# Mutating a nanobody against a RelE/ParE family toxin

The target was a type II toxin-antitoxin system RelE/ParE family toxin from Actinomycetes.

Target sequence: MWTVADHPDAEREYAKLDAREAVAVDNAIAKLKQSGPGLPFPHSSAVKGATKLRELRPRGGRSLTRALYRRIGDVFVIGAYGPEAQHDSKGFDRACRAAEERLNQIEE

Starting nanobody, numbered sequentially along the chain: QVQLQESGGGLVQPGGSLRLSCAASGTASLSLPAGWYRQAPGKERELVASIMGARFTIYAESVEGRFTISRDNVKNTLYLQMNSLKPEDTAMYYCRDNLLPSWGQGTQVTVSS

Predicted structure:
Amino acid sequence: MWTVADHPDAEREYAKLDAREAVAVDNAIAKLKQSGPGLPFPHSSAVKGATKLRELRPRGGRSLTRALYRRIGDVFVIGAYGPEAQHDSKGFDRACRAAEERLNQIEE
Amino acid sequence: QVQLQESGGGLVQPGGSLRLSCAASGTASLSLPAGWYRQAPGKERELVASIMGARFTIYAESVEGRFTISRDNVKNTLYLQMNSLKPEDTAMYYCRDNLLPSWGQGTQVTVSS
């Protein structure tokens, strides 16, 4: 199994999810733990325009929540939680930028 | 190529403590992420603790609060301080950094009364 961990700032965002979205996210994280780098679409996809960032897609993309993550060494680190892009494109973009900043700082 | 060598294992009673060391050889510094892993007989190797960056350290849930990972950049050494040891911590312990392609021989930790 693969290790998945939240950045501390992402933990705060996770804590704000309602129970249904939190369960969907937990199930998606379990899939990532199981499959690792091999987790295929629709459960994971690359984020266009971002370096080394992927979105985790709960319920195969039917959830309104996304987790933005990167593999760092042997660990997948979730840098941010945010909304699905078609529902809230500005919120998604902010989450992607936050994830990149947080994850880049870890790799410094 | 960089080699990492584990040491500090041994036999301890439940509740005891051990400090594991992982020394980098050659001229290379430890490359983050760097971490400790363990493998009990018949089980998969699992991450115990990892320094991901200067401000980001992670622990397996089973060891959080009991184990502390650290490093000494002058000695190029990674440490695992293991307190309040339990029989279920019995395993071969390995260290690894971001650049290592393979595992070392490890150091055995045995927690038994």

All structures and effects on binding described here were computed from predictions of the interface, and none was measured.

## Trial 1: F56L and R96L

F56L with R96L was flagged as probably binding far more loosely than the parent sequence, the best design so far. In the binder's CDR2, F56 had packed against target H7, P8, V77 and I106, while R96 in CDR3 had only grazed target D74. Leucine offers less surface than the ring and lacks arginine's charge, but the variant had no reliable pose to show which loss mattered.

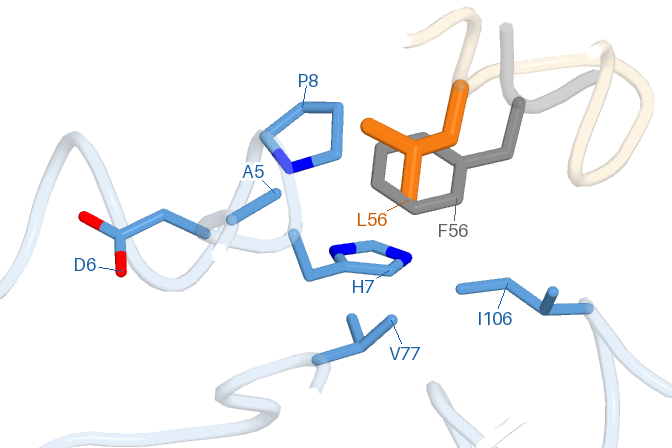
F56L beside target H7, P8, V77 and I106, with the old side chain gray, the new one orange and target residues blue. Dashes in these pictures mark polar contacts in a single prediction; some don't hold up in repeat predictions, and the text doesn't count them.

## Trial 2: P33F and F56W

With P33F and F56W, predicted binding fell steeply. The binder's P33, in CDR1, had rested against target I72. Both replacements were bulkier and might have crowded the interface, although no dependable complex emerged to test that idea.

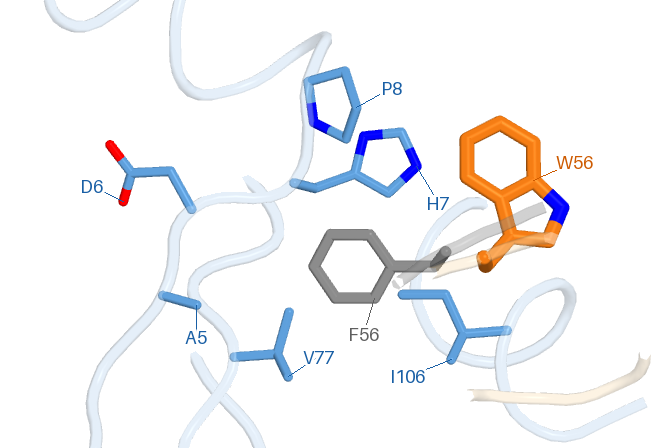
F56W laid onto the parent's pose, near target H7, P8, V77 and I106.

## Trial 3: F56K

F56K was expected to weaken binding greatly. This mutation alone left the binder without a convincing pose. Placing a charged amine against target P8, V77 and I106 would mean stripping away its water with little in return, which suggested that the site needed a nonpolar side chain.

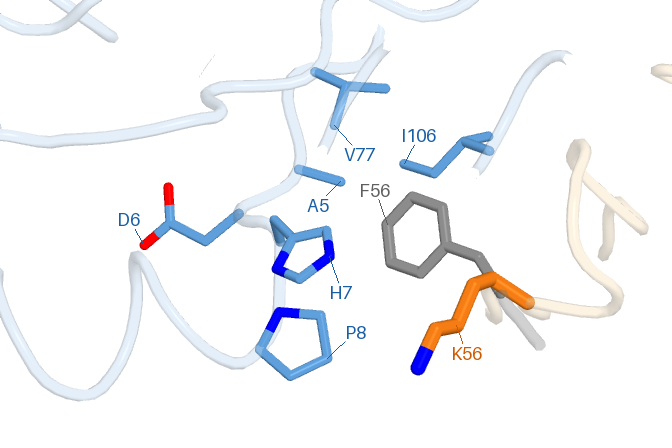
F56K laid onto the parent's pose, near target H7, P8, V77 and I106.

## Trial 4: M52L

M52L was marked as probably binding more tightly than the parent sequence. At this CDR2 position, methionine and leucine both packed against the target's strand residues I72 and V75, so the partners alone did not explain the gain. Leucine has fewer rotatable bonds and may have settled onto the same greasy surface at lower cost. M52L was carried forward.

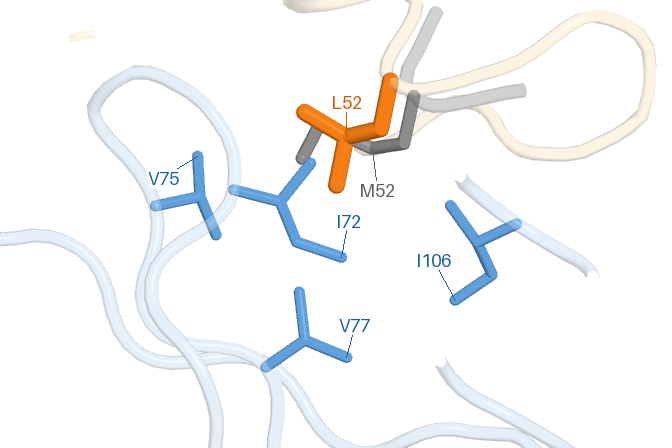
M52L beside target I72, V75, V77 and I106.

## Trial 5: L52Q, G53R, R55K and F56L

After the CDR2 mutations L52Q, G53R, R55K and F56L, predicted binding dropped sharply, and the pose became uncertain. The binder's G53 and R55 had only brushed target I106 and Q105, respectively, whereas L52 and F56 had provided hydrophobic packing. A polar amide at 52, added bulk at 53 or the missing ring at 56 could each have contributed.

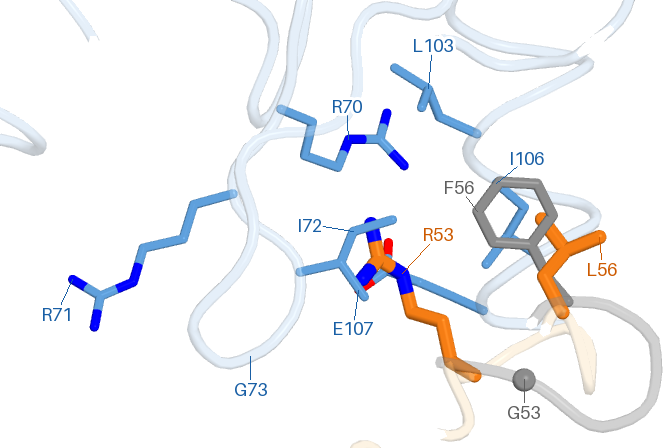
G53R and F56L laid onto the parent's pose, with target R70, I72, I106 and E107 among the residues drawn.

## Trial 6: I58L

I58L was expected to weaken binding. Both residues packed against target V75 from CDR2, leaving no change of partner to explain the result. Isoleucine branches at the β-carbon and leucine one atom farther out, so branching close to the backbone may have suited this spot better.

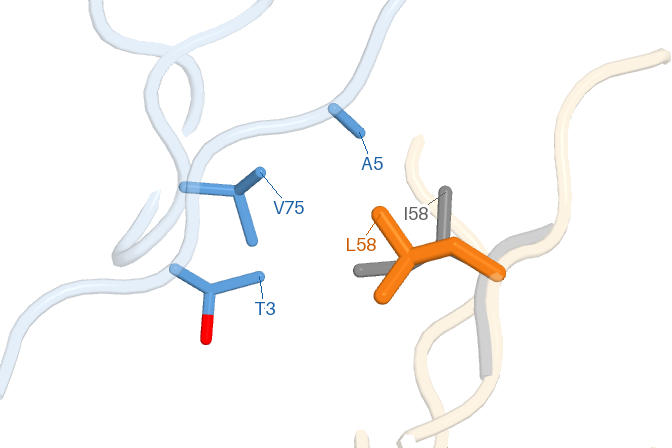
I58L beside target T3, A5 and V75.

## Trial 7: P33G, L52F, A54G and R96K

The combination of P33G, L52F, A54G and R96K registered as a probable large loss of affinity. In the parent sequence, P33 lay against target I72 and G73, L52 against I72 and V75, and A54 and R96 just reached target E108 and D74, respectively. The glycines may have loosened their loops, or the phenylalanine may have been too large. No trustworthy pose was available to decide.

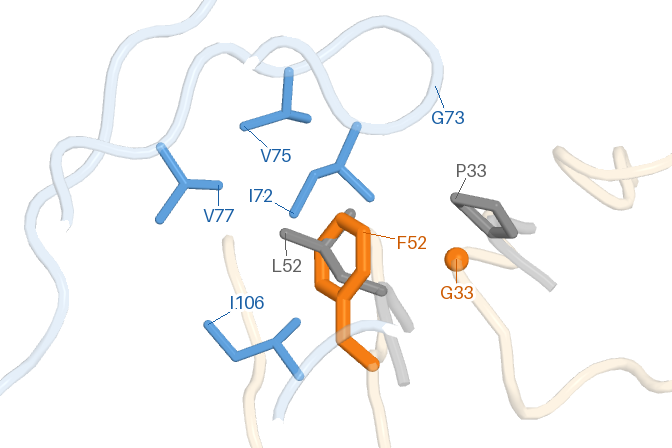
L52F and P33G near target I72, G73, V75, V77 and I106.

## Trial 8: P33N and F56L

With P33N and F56L, computed binding declined steeply, and the binder could not be placed reliably. A polar side chain replaced the proline next to target I72 and G73, and a smaller one replaced the ring next to target V77 and I106. Nonpolar packing plausibly suffered at both sites.

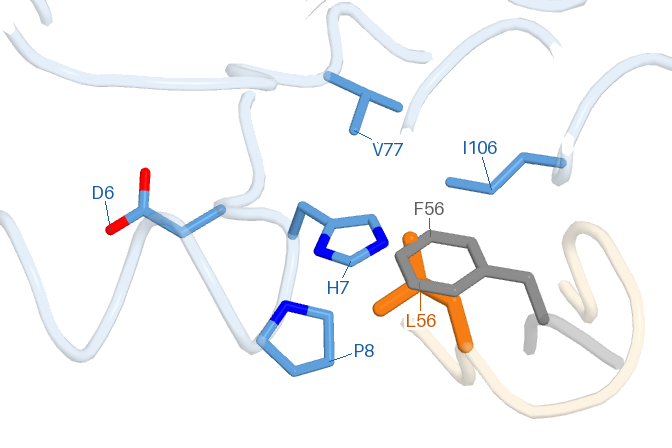
F56L near target H7, P8, V77 and I106.

## Trial 9: I58V and L100S

I58V with L100S was expected to improve binding. The binder's V58 kept the contact with target V75, although framework residue L47 no longer packed against target T3. Position 100 in CDR3 had no lasting target contact as either residue. Valine retained β-branching, consistent with the reading of trial 6, but the contacts did not show which mutation helped. Both entered the parent sequence.

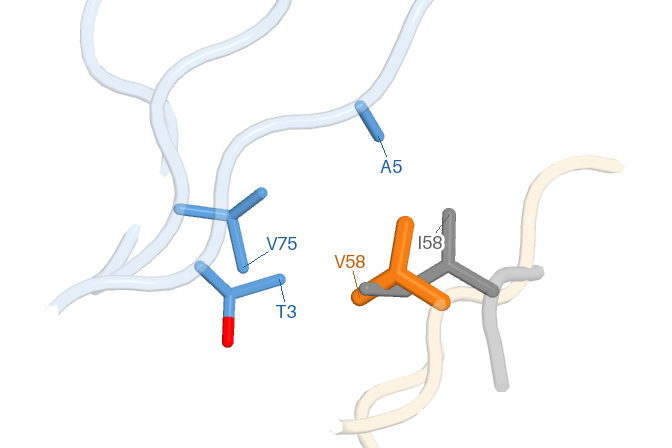
I58V beside target T3, A5 and V75.

## Trial 10: L52I, G53D, V58I and Y59F

L52I, G53D, V58I and Y59F were together flagged as probably loosening binding a great deal. The isoleucines reshaped the binder's packing against target I72 and V75, and Y59F removed a hydroxyl from a residue that scarcely reached target T3. G53D put a charge where glycine had skirted the nonpolar target I106, a possible mismatch. The pose was too uncertain to single out a cause.

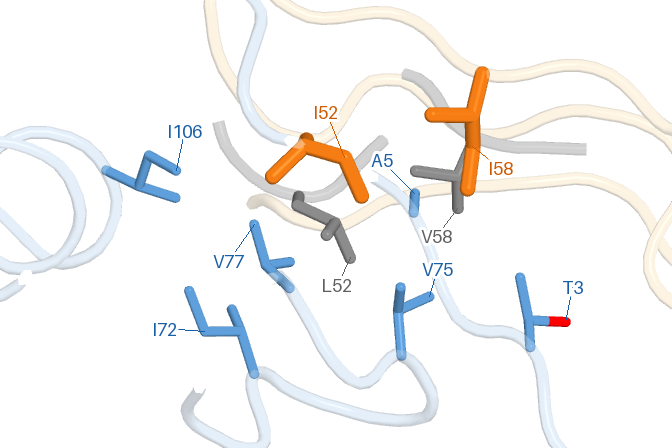
L52I and V58I near target A5, I72, V75 and I106.

## Trial 11: A34V, R55S, N98H and P101D

With A34V, R55S, N98H and P101D, predicted binding rose. In CDR3, N98 had made no steady contact, whereas H98 packed against target G73. A glycine leaves the backbone exposed, which can suit a flat ring. The binder's unchanged R96 also formed a salt bridge with the adjacent target D74.

Positions 34, 55 and 101 made no persistent target contact before or after. The new CDR3 contacts offered a plausible explanation, but no mutation was isolated, and all four were kept.

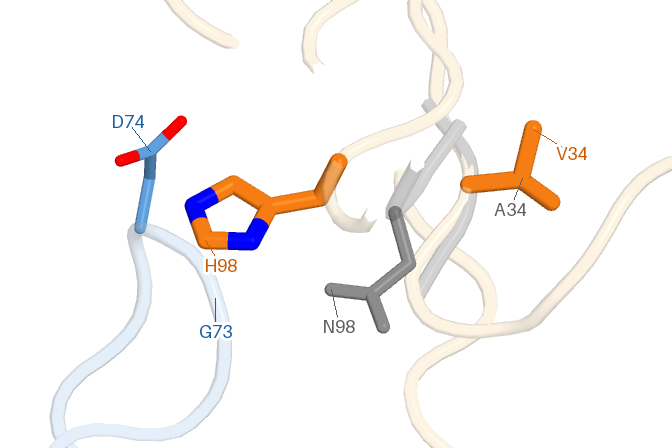
N98H and A34V, with target G73 and D74.

## Trial 12: G53D, V58I, Y59L and R96K

G53D, V58I, Y59L and R96K were expected to weaken binding severely, and the variant had no well-defined pose. The binder's V58 had been packing against target A5 and V75, while G53 and Y59 lay at the fringe. Lysine kept the charge of R96 but lacked its reach and forked hydrogen-bonding group for target D74. That was one possible cause, as was the acid introduced near target I106.

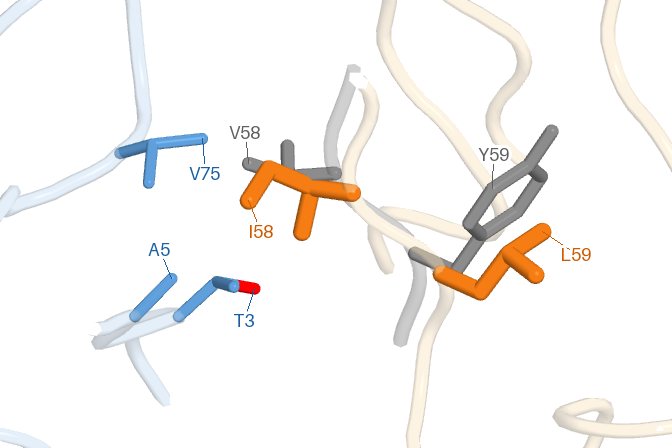
V58I and Y59L near target T3, A5 and V75.

## Trial 13: L32S

L32S was marked as probably binding more tightly than the parent sequence. Neither residue at this CDR1 position made steady contact with the target. Elsewhere, however, the binder's L52 gained packing against target I106, and its A54 formed a backbone-to-backbone hydrogen bond with target E108. The effect thus appeared indirect, perhaps because a smaller neighbor let CDR2 settle closer. L32S was retained.

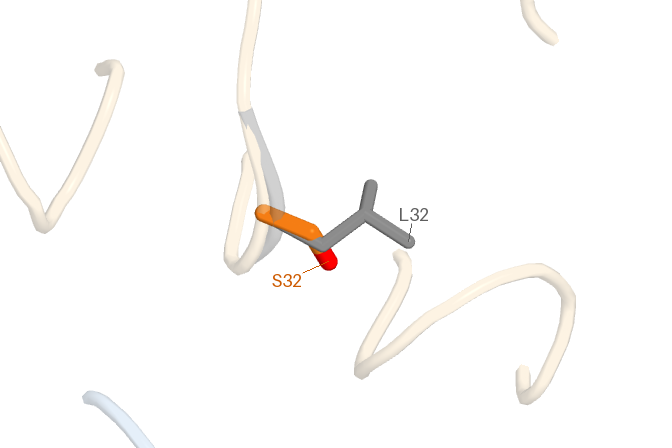
L32S, with no target residue close enough to be drawn.

## Trial 14: S50M and L52Y

With S50M and L52Y, predicted binding fell far below that of the parent sequence. The binder's S50 had grazed target V75, whereas M50 packed against target G73. Y52 kept leucine's partners, target I72, V75 and I106, and added a hydrogen bond to the I72 backbone, while F56 regained contact with target P8.

However, the binder's P33 lost target G73, and the backbone bond from A54 to target E108 disappeared. The larger side chains may have gained local contacts by displacing their neighbors.

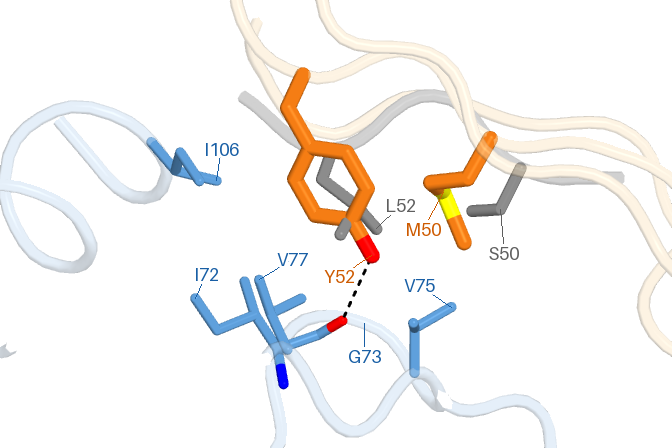
L52Y and S50M beside target I72, G73, V75 and I106.

## Trial 15: S50P, F56L, R96Q and H98G

S50P, F56L, R96Q and H98G were expected to weaken binding drastically, and no credible pose remained. Together they removed the binder's ring against target H7, V77 and I106, its charge beside target D74 and its side chain against target G73. Proline might also have distorted the backbone near target V75.

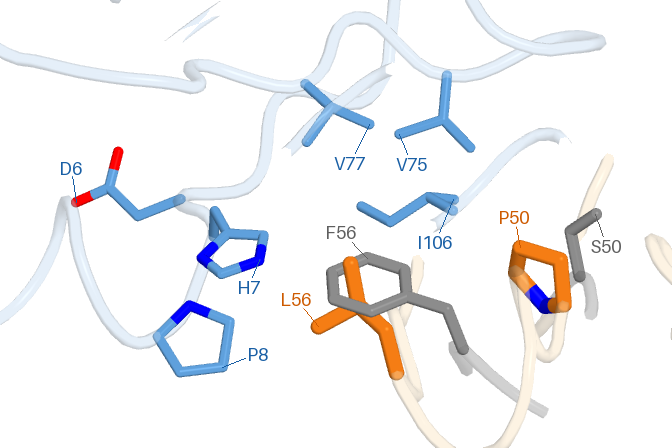
F56L and S50P near target H7, V75, V77 and I106.

## Trial 16: F56L and H98F

F56L with H98F was flagged as probably binding much more loosely. Where the binder's F56 had packed against target H7, V77 and I106, L56 only skimmed target D6, H7 and V77. F98 kept histidine's contact with target G73 and added I72, and V58 reached target T3.

Meanwhile, the binder's L52 lost target I72 and I106, and P33 lost target G73. Leucine seemed unable to fill the site at 56, although F98 could also have shifted the packing.

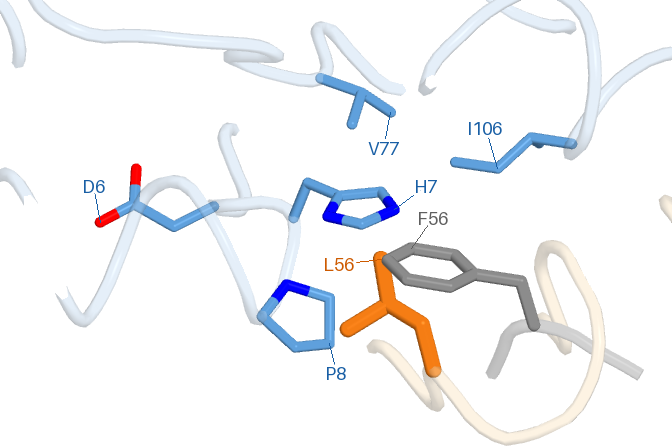
F56L beside target D6, H7, V77 and I106.

## Trial 17: Y59H and H98E

With Y59H and H98E, computed binding went down. Binder position 59 stayed in marginal contact with target T3. E98 still packed against target G73 but brought a negative charge close to target D74, making repulsion a plausible cause. The binder's P33 also lost target G73, and A54 lost its bond to target E108.

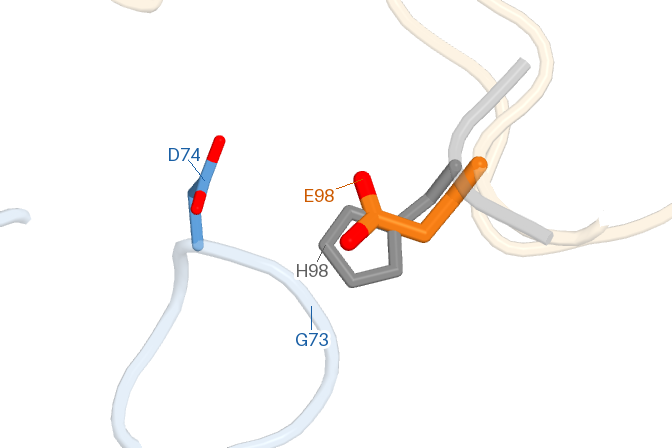
H98E beside target G73 and D74.

## Trial 18: R96S

R96S was expected to weaken binding. The short, neutral serine made no steady target contact, so the salt bridge to target D74 vanished, along with the backbone bond between the binder's A54 and target E108. As a single mutation, it directly supported a role for the arginine.

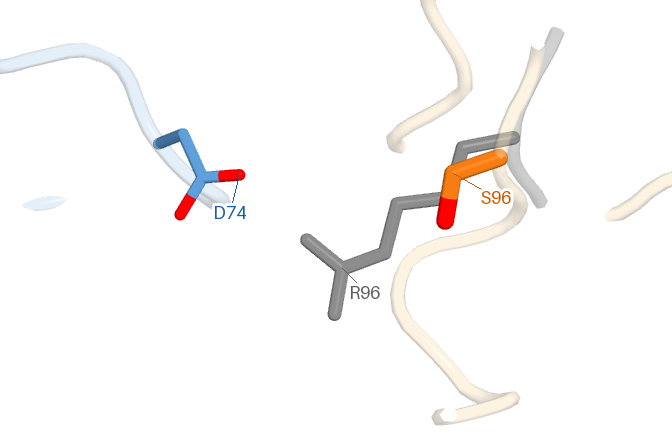
R96S near target D74.

## Trial 19: P33N, L52I, H98D and S100T

P33N, L52I, H98D and S100T registered as a probable large loss of affinity. The binder's N33 and D98 only grazed target I72 and G73, respectively, where proline and histidine had packed. I52 kept target I72 and I106 but lost V75, and A54 lost its bond to target E108. Position 100 remained without steady contact. The decline may have reflected thinner packing at several sites.

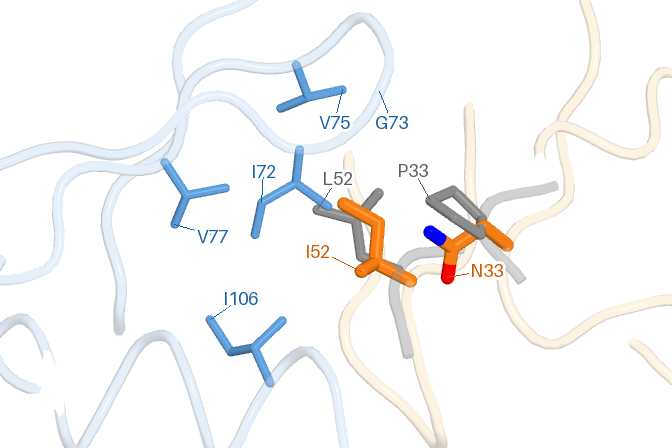
L52I and P33N beside target I72, G73, V75 and I106.

## The resulting design

The best design came from trial 13 and carried L32S, A34V, M52L, R55S, I58V, N98H, L100S and P101D. Its interface was modelled with confidence, and it was predicted to bind far better than the starting nanobody.

Final sequence: QVQLQESGGGLVQPGGSLRLSCAASGTASLSSPVGWYRQAPGKERELVASILGASFTVYAESVEGRFTISRDNVKNTLYLQMNSLKPEDTAMYYCRDHLSDSWGQGTQVTVSS

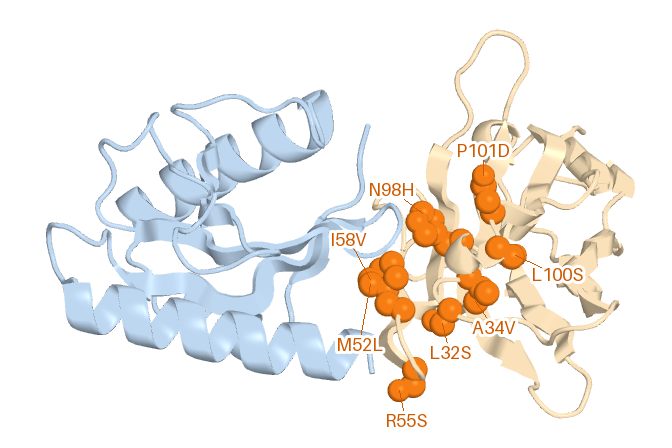
The final complex, with the target pale blue, the binder pale orange and side chains differing from the start as orange spheres.

## What the target favored

The predictions favored closely fitted nonpolar side chains in CDR2. The binder's F56 lay against target H7, V77 and I106, its L52 against target I72, V75 and I106, and its V58 against target A5 and V75. Leucine outperformed methionine at 52, while β-branched residues appeared preferable at 58. The backbone of the binder's A54 bonded to target E108.

At the target's G73–D74 loop, the predictions favored rings and a complementary charge. The binder's P33 packed against target I72 and G73, H98 lay against G73, and R96 formed a salt bridge with D74. From the framework, Y37 hydrogen-bonded to target D74 and E61 paired with target K33, though neither was varied. Away from the contacts, serine was preferred to leucine at binder position 32.

The clearest mutations to avoid, each predicted to weaken binding on its own, were F56K, I58L and R96S. Other replacements of the binder's P33 or F56, aromatic bulk at 52, and acids at 53 or 98 were also disfavored, but only in combinations, so their individual costs remained uncertain.